Scientist: The target is a Tat pathway signal protein from Mesorhizobium.

Target sequence: MADSDNNTTLPFVTRRKVLAGTAIAMAATQATSFARSDLEGDDAIDPAVSVWRRWQAAWEETEQLCNQQQRLERVLIETVGFPCTTVKLSDGESVTVHSLGALQELLRVRPANTVARARAETEIVAHQARWDAAGREIGYSTSLLTECEAAERAQALLELLSQVPATSLAGIAAKLDAVLREGEYSLHDGESPWPQIRSALDDIARIREQKVTS

Starting nanobody sequence: QVQLVESGGGLVQAGGSLRLSCAASGRISSIYTMGWFRQAPGKERESVAAISWSSGRKHYADSVKGRFTISRDNSKNTVYLQMNSLKPEDTAVYYCAAGTGGFLAFVRGADYWGQGTQVTVSS

Computed backbone of the complex, before any changes:
């Protein structure tokens, strides 16, 4: 059972340290050359190609909404500041926390006097309230929901893509493109099976282009 | 409110693998982001990987990209970190974390934290 005395929920970051430590870049998957190509004729009537086009649109919409949500989050940080309070503990150390829950857990283990505790609790609650209100005003709260809805549509189309038959090389390539973009985003591209699948997609695309141009 | 319980840490030789689990319970309906942080001796806590609760979009620190995979089991409210090709530099206490905002808010300070699980990679 988790031991709350061993909880290490003490937020440690200052604004400077957070900026220095936040260089986690979201992996951006890129459309394959197949995905960028125009599809015509028998390829265009392939039911797998049809579902894949819908999936691709929803997938791209999810990426755009994720980017928008991050921009709005940055605006909140710049205008309201990320919620925080700093409390001086009885041992003399000052600690910054980013939520009421984190403050309460900290003070359970490392107490502060009654006045310092009450002030810190009031401050973090007020800061959180300003964050929430500004987030509603600029559409940040809605953007989280909108991203979720787009992601659900994309996932449903990905599931449907597994159920429809391909009737052309383009349809098979479309299924492999979806696997690569979902897998490479989620898994590391240097490990099996991703290089093998990329090779197969490249081969199918090349053979299809040879048939189209010959 | 929200409780996070990690498991799966341990001692492993370089090149080996471990899988961490984190089960969430309590008032989890407000969670948008879950993920993992780590803290090596003498270093500051850093984010390792995160997953959007709703979209399933994943994010990795550059130092672990290509080796670690985060995933989620919606039916168990559980997040996993598959750690492959482990290096001595991966030795740290690994913390599960959860937050109510997007990735930027999560990285700056998650709202909920687990107790941590030790991962030690010997050479």
């Amino acid at each position: 059972m988790a031991d709350s005395d061993n909880n290490t929920t003490l937020p440690f970051v200052t604004r400077r340290k957070v900026l220095a430590g936040t260089a986690i870049a979201m992996a951006a998957t890129q459309a394959t050359s197949f995905a960028r190509s125009d599809l015509e004729g028998d390829d265009a009537i392939d039911p797998a190609v049809s579902v894949w086009r819908r999936w691709q649109a929803a997938w791209e919409e999810t990426e755009q909404l994720c980017n928008q949500q991050q921009r709005l989050e940055r605006v909140l940080i710049e205008t309201v500041g990320f919620p925080c309070t700093t409390v001086k503990l009885s041992d003399g150390e000052s600690v910054t926390v980013h939520s009421l829950g984190a403050l309460q857990e900290l003070l359970r283990v490392r107490p502060a006097n009654t006045v310092a505790r009450a002030r810190a609790e009031t401050e973090i609650v007020a800061h959180q309230a300003r964050w929430d209100a500004a987030g509603r005003e600029i559409g940040y709260s809605t953007s989280l929901l909108t991203e979720c809805e787009a992601a659900e549509r994309a996932q449903a189309l990905l599931e449907l893509l597994s159920q429809v038959p391909a009737t052309s090389l383009a349809g098979i390539a479309a299924k492999l493109d979806a696997v690569l973009r979902e897998g490479e985003y989620s898994l590391h591209d240097g490990e099996s099976p991703w290089p093998q699948i990329r090779s197969a997609l490249d081969d199918i695309a090349r053979i299809r282009e040879q048939k189209v141009t010959s | 409110q929200v409780q996070l319980v990690e498991s799966g840490g341990g001692l492993v030789q370089a090149g080996g693998s471990l899988r961490l689990s984190c089960a969430a319970s309590g008032r989890i309906s407000s969670i948008y982001t879950m993920g993992w942080f780590r803290q090596a001796p003498g270093k500051e806590r850093e984010s390792v990987a995160a997953i959007s609760w709703s979209s399933g979009r994943k994010h990795y620190a550059d130092s672990v990209k290509g080796r670690f995979t985060i995933s989620r089991d919606n039916s168990k409210n559980t997040v996993y970190l598959q750690m492959n090709s482990l290096k001595p530099e991966d030795t740290a206490v690994y913390y599960c974390a959860a937050g109510t905002g997007g990735f930027l808010a999560f990285v700056r300070g998650a709202d909920y934290w687990g107790q941590g699980t030790q991962v030690t990679v010997s050479s």

Colleague: All structures and binding effects here are computed predictions that only experiments could confirm.

Scientist: Numbering each chain sequentially, the first round is A105G, in the binder's CDR3. What happens?

Colleague: The design is more likely to bind, by the model, so the mutation stays. Gly105 keeps the backbone hydrogen bond to target Glu73 but gives up alanine's contact with target Phe82. The pose shifts, and glycine's flexibility may let the loop settle more comfortably.

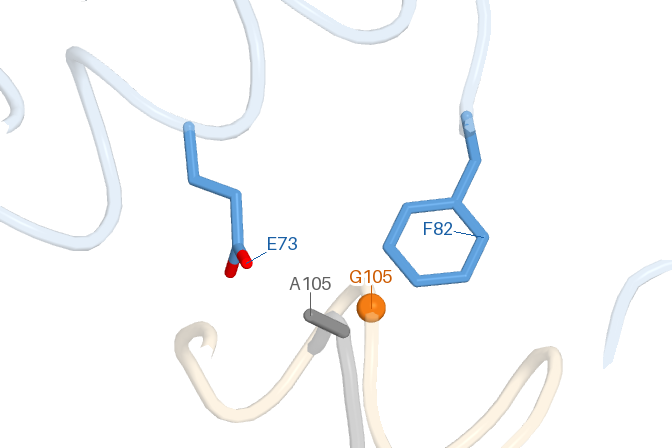
A105G near target Glu73 and Phe82, with the old side chain gray, the new orange and target residues blue. Dashes in these pictures mark polar contacts in a single prediction; the description keeps to bonds found in a majority of the models.

Scientist: What about G56Y, in CDR2?

Colleague: The model makes it less likely to bind than the A105G design. Gly56 has no stable target contact, and the tyrosine variant cannot be placed reliably, so contacts don't explain the loss.

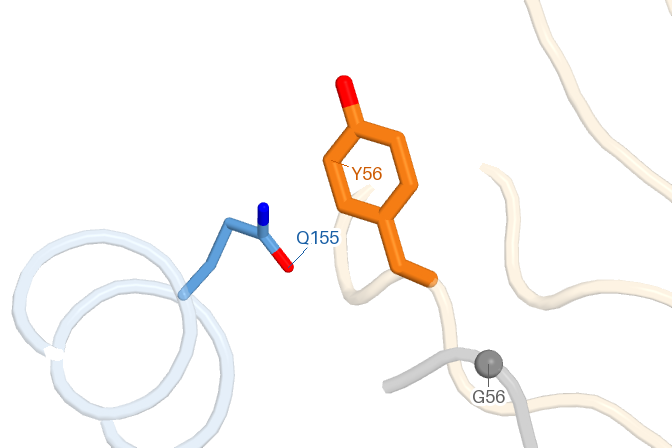
G56Y, shown with target Gln155.

Scientist: And S52R, in the same loop?

Colleague: Binding becomes far more likely, by the model. Ser52 only grazes target Glu147, whereas arginine forms a salt bridge with it, hydrogen-bonds to target Gln69 and Gln70, and rests against Cys66. The pose shifts and binder Tyr32 loses hydrogen bonds to target Gln69 and Glu147, but arginine's reach and charge apparently outweigh that. A105G/S52R is the best design so far.

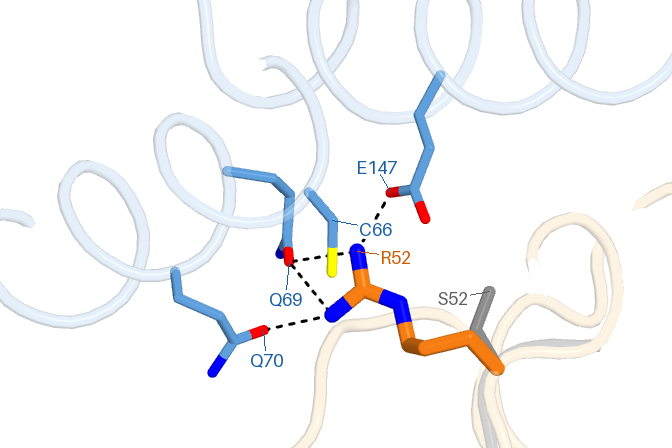
S52R among target Cys66, Gln69, Gln70 and Glu147.

Scientist: How does F103Y, in CDR3, compare with that?

Colleague: It is predicted to be far less likely to bind. Phe103 lies against target Met26 and Gln70, with a backbone hydrogen bond to the latter. Tyrosine merely brushes target Glu73, and binder Arg52 leaves target Cys66 as the pose moves. The added hydroxyl may fit poorly here.

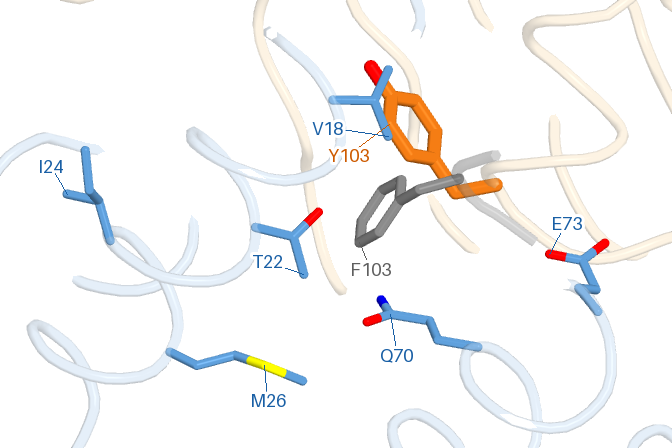
F103Y with target Met26, Gln70 and Glu73.

Scientist: What does L104R do next door?

Colleague: It leaves the design much less likely to bind, by the model. Leu104 contacts target Glu73, Arg74 and Ile77, and its backbone hydrogen-bonds to Glu73. The variant has no dependable pose, so repulsion from target Arg74 is only a plausible explanation.

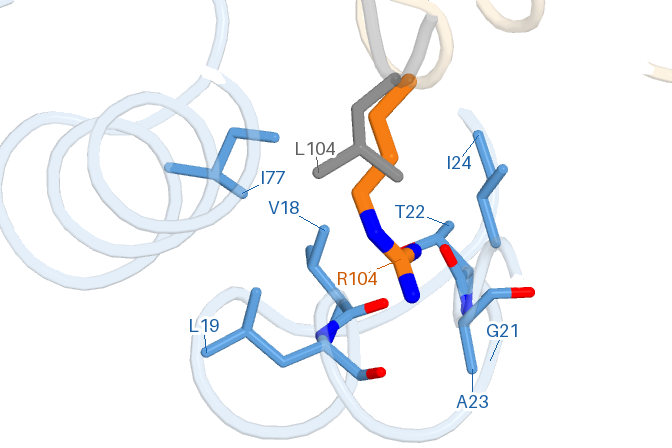
L104R laid onto the earlier design's pose, with target Leu19, Ile24 and Ile77.

Scientist: And V107L, further along CDR3?

Colleague: Predicted binding is less likely. Val107 hardly reaches target Ile24, while leucine sits against target Leu19. However, the pose changes, and binder Arg52 loses its contact with target Cys66 and its hydrogen bond to Gln69. The local gain seems to cost more elsewhere.

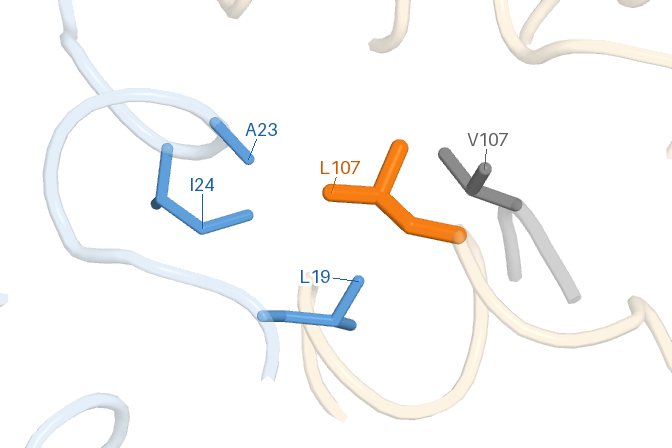
V107L beside target Leu19, Ala23 and Ile24.

Scientist: Back in CDR2, how does S55V fare?

Colleague: By the model, it is less likely to bind. Serine's hydrogen bond to target Glu147 gives way to packing against target Thr62 and Cys66, and binder Ser54 slides from target Cys148 to Glu147. Nonpolar contact apparently doesn't replace the hydroxyl.

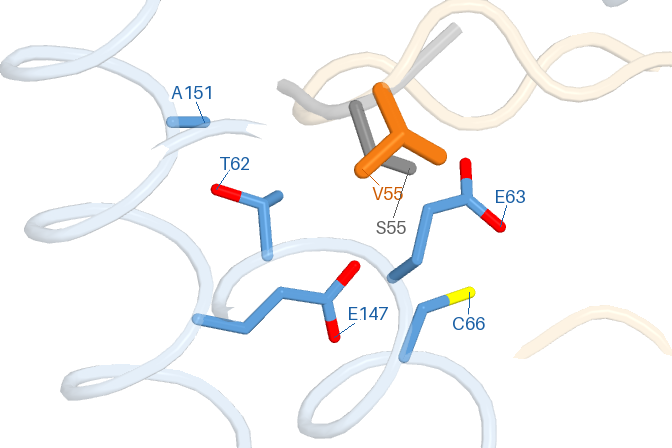
S55V with target Thr62, Cys66 and Glu147.

Scientist: What comes of F103I, in CDR3?

Colleague: This variant is less likely to bind, according to the model. Isoleucine only skims target Glu73, losing phenylalanine's contacts with target Met26 and Gln70. In the altered pose, binder Arg52 and Arg57 come off target Cys66, and Arg52 loses its bond to target Gln69. Taken with tyrosine, this suggests a preference for a plain aromatic ring.

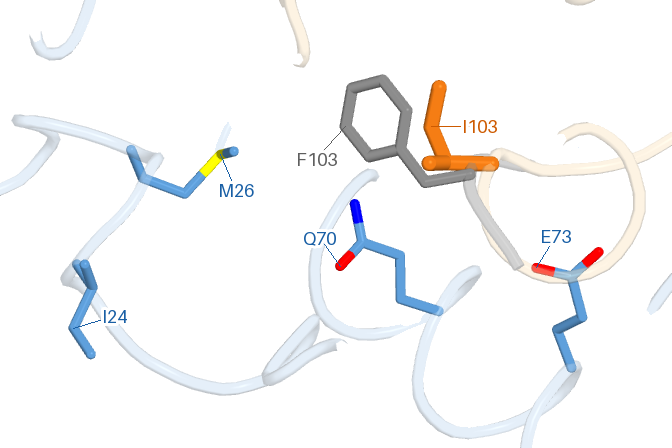
F103I near target Met26, Gln70 and Glu73.

Scientist: And S55L, in CDR2?

Colleague: The predicted likelihood of binding falls sharply. Leucine meets target Thr62 and Glu63 in a shifted pose, without serine's hydrogen bond to target Glu147. Like valine it lacks a hydroxyl, and its greater bulk may explain the larger penalty.

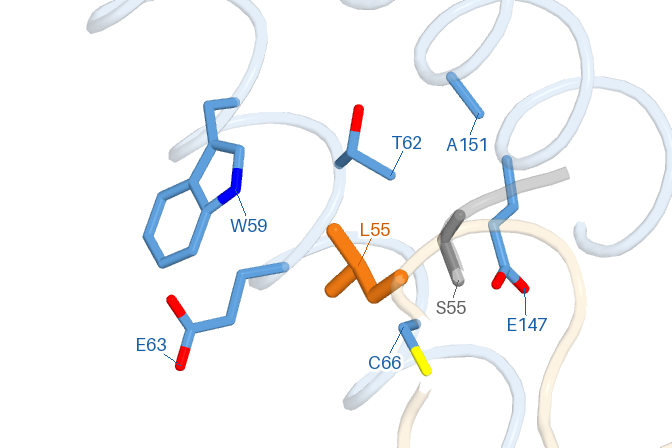
S55L among target Thr62, Glu63 and Glu147.

Scientist: What happens in CDR1 with Y32N?

Colleague: The model finds it about as likely to bind, so A105G/S52R remains the best design so far. Tyr32 leans on target Leu144 and Cys148, while asparagine scarcely meets Leu144 after the pose adjusts. That packing seems dispensable in this design.

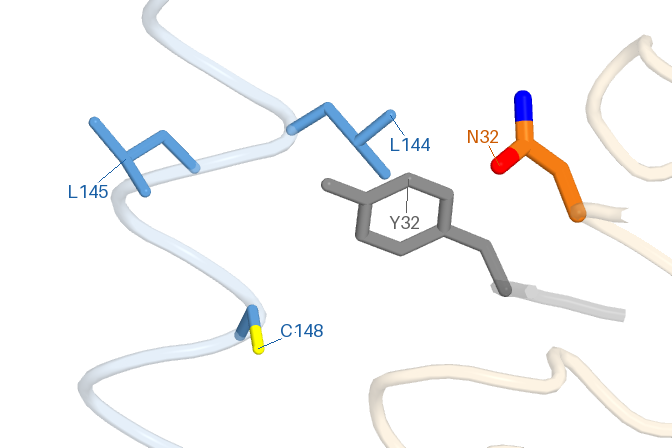
Y32N beside target Leu144, Leu145 and Cys148.

Scientist: And R108W, in CDR3?

Colleague: The modelled chance of binding hardly changes, and arginine stays. Both side chains contact target Phe82, and with a shift in pose tryptophan also reaches target Thr14 and Arg15. Touching more of the target brings no evident benefit here.

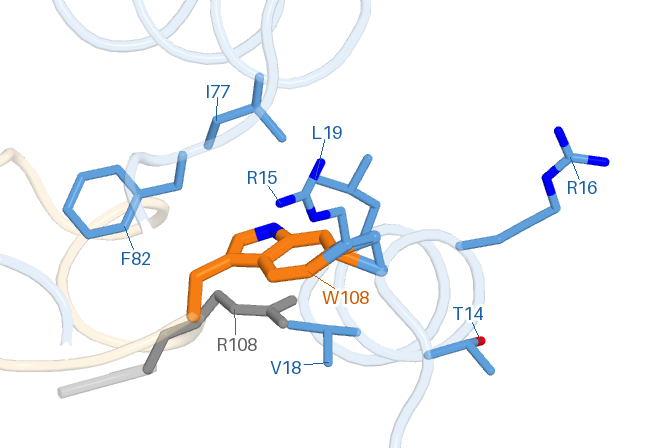
R108W with target Thr14, Arg15 and Phe82.

Scientist: How about the neighbouring mutation, G109P?

Colleague: That design is far less likely to bind, by the model. Gly109 makes only glancing contact with target Phe82, and the proline variant's placement is uncertain. Proline restricts the backbone, perhaps ruling out a shape CDR3 needs.

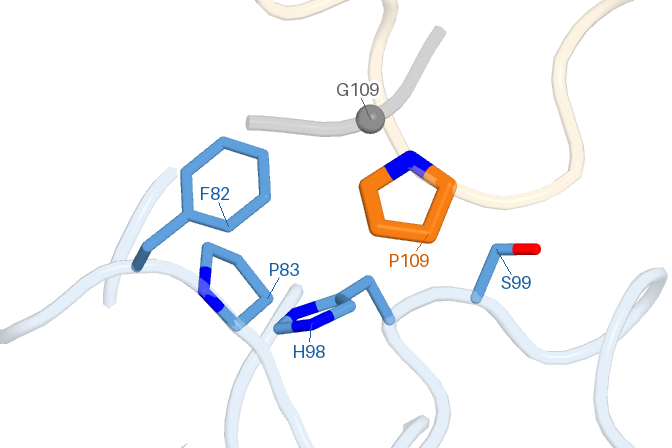
G109P laid onto the earlier design's pose, with target Phe82, His98 and Ser99.

Scientist: What does G102S do, earlier in that loop?

Colleague: The model rates binding much less likely. Gly102's backbone hydrogen-bonds to target Glu73 and Tyr140, and with serine no trustworthy pose emerges. Even a small side chain may crowd this spot or disfavor the loop's conformation.

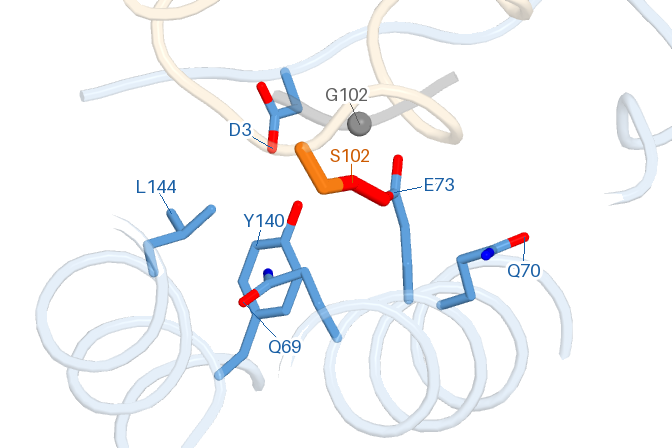
G102S near target Glu73, Tyr140 and Leu144.

Scientist: And L104E, also in CDR3?

Colleague: It is more likely to bind, by the model, and joins the best design so far. Glutamate keeps the backbone hydrogen bond to target Glu73 and the packing against Glu73 and Ile77, while adding a salt bridge to target Arg74. The pose shifts, and binder Arg108 gains a backbone hydrogen bond to target His98. Given arginine's poor showing here, complementary charge is a likely explanation.

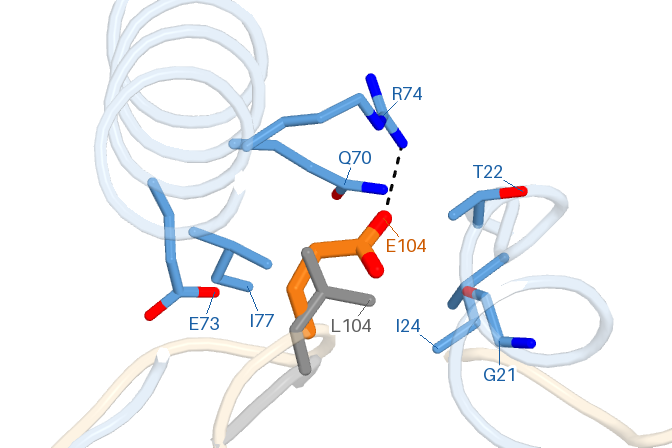
L104E with target Glu73, Arg74 and Ile77.

Scientist: On that background, what about Y32T in CDR1?

Colleague: Binding is predicted to be less likely, so tyrosine stays. Here Tyr32 contacts target Leu144 and Cys148 and hydrogen-bonds to Glu147, whereas threonine holds no lasting contact. As the pose moves, binder Asp111 gains contacts with target His98 and Ala102, but binder Gly105 loses its bond to target Glu73, and binder Arg108 leaves target Phe82. Asparagine is tolerated in the earlier design, so the loss could reflect either threonine itself or the changed background.

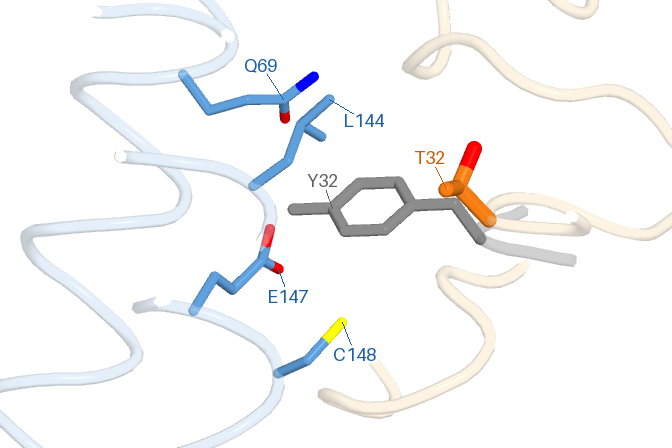
Y32T beside target Leu144, Glu147 and Cys148.

Scientist: Which design is best overall?

Colleague: A105G/S52R/L104E. By the model, it is far more likely to bind than the starting nanobody, with moderate confidence in its predicted interface.

Its sequence: QVQLVESGGGLVQAGGSLRLSCAASGRISSIYTMGWFRQAPGKERESVAAIRWSSGRKHYADSVKGRFTISRDNSKNTVYLQMNSLKPEDTAVYYCAAGTGGFEGFVRGADYWGQGTQVTVSS

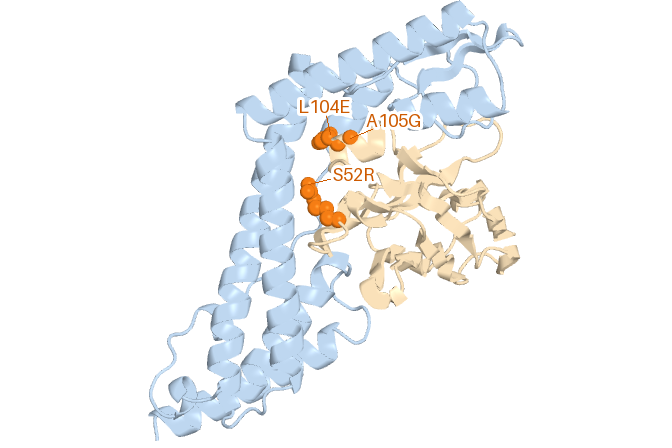
The whole final complex, with the target pale blue, the binder pale orange and the mutations A105G/S52R/L104E as orange spheres.

Scientist: So what does this target want from a binder?

Colleague: The predictions favor matching charges on its helices: binder Arg52 pairing with target Glu147 while reaching Gln69 and Gln70, and binder Glu104 pairing with target Arg74. The binder's backbone from Gly102 through Gly105 hydrogen-bonds to target Glu73, with glycine preferred at both ends and phenylalanine at 103. Binder Ser55 and Tyr32 offer hydroxyls to target Glu147, and binder position 108 accepts arginine or tryptophan against target Phe82.

On the binder, the predictions argue against positive charge at 104, branched nonpolar side chains at 55, tyrosine or isoleucine at 103, leucine at 107 and threonine at 32. They also favor keeping Gly56 and Gly109 over the replacements tried, even though these glycines make little or no contact with the target.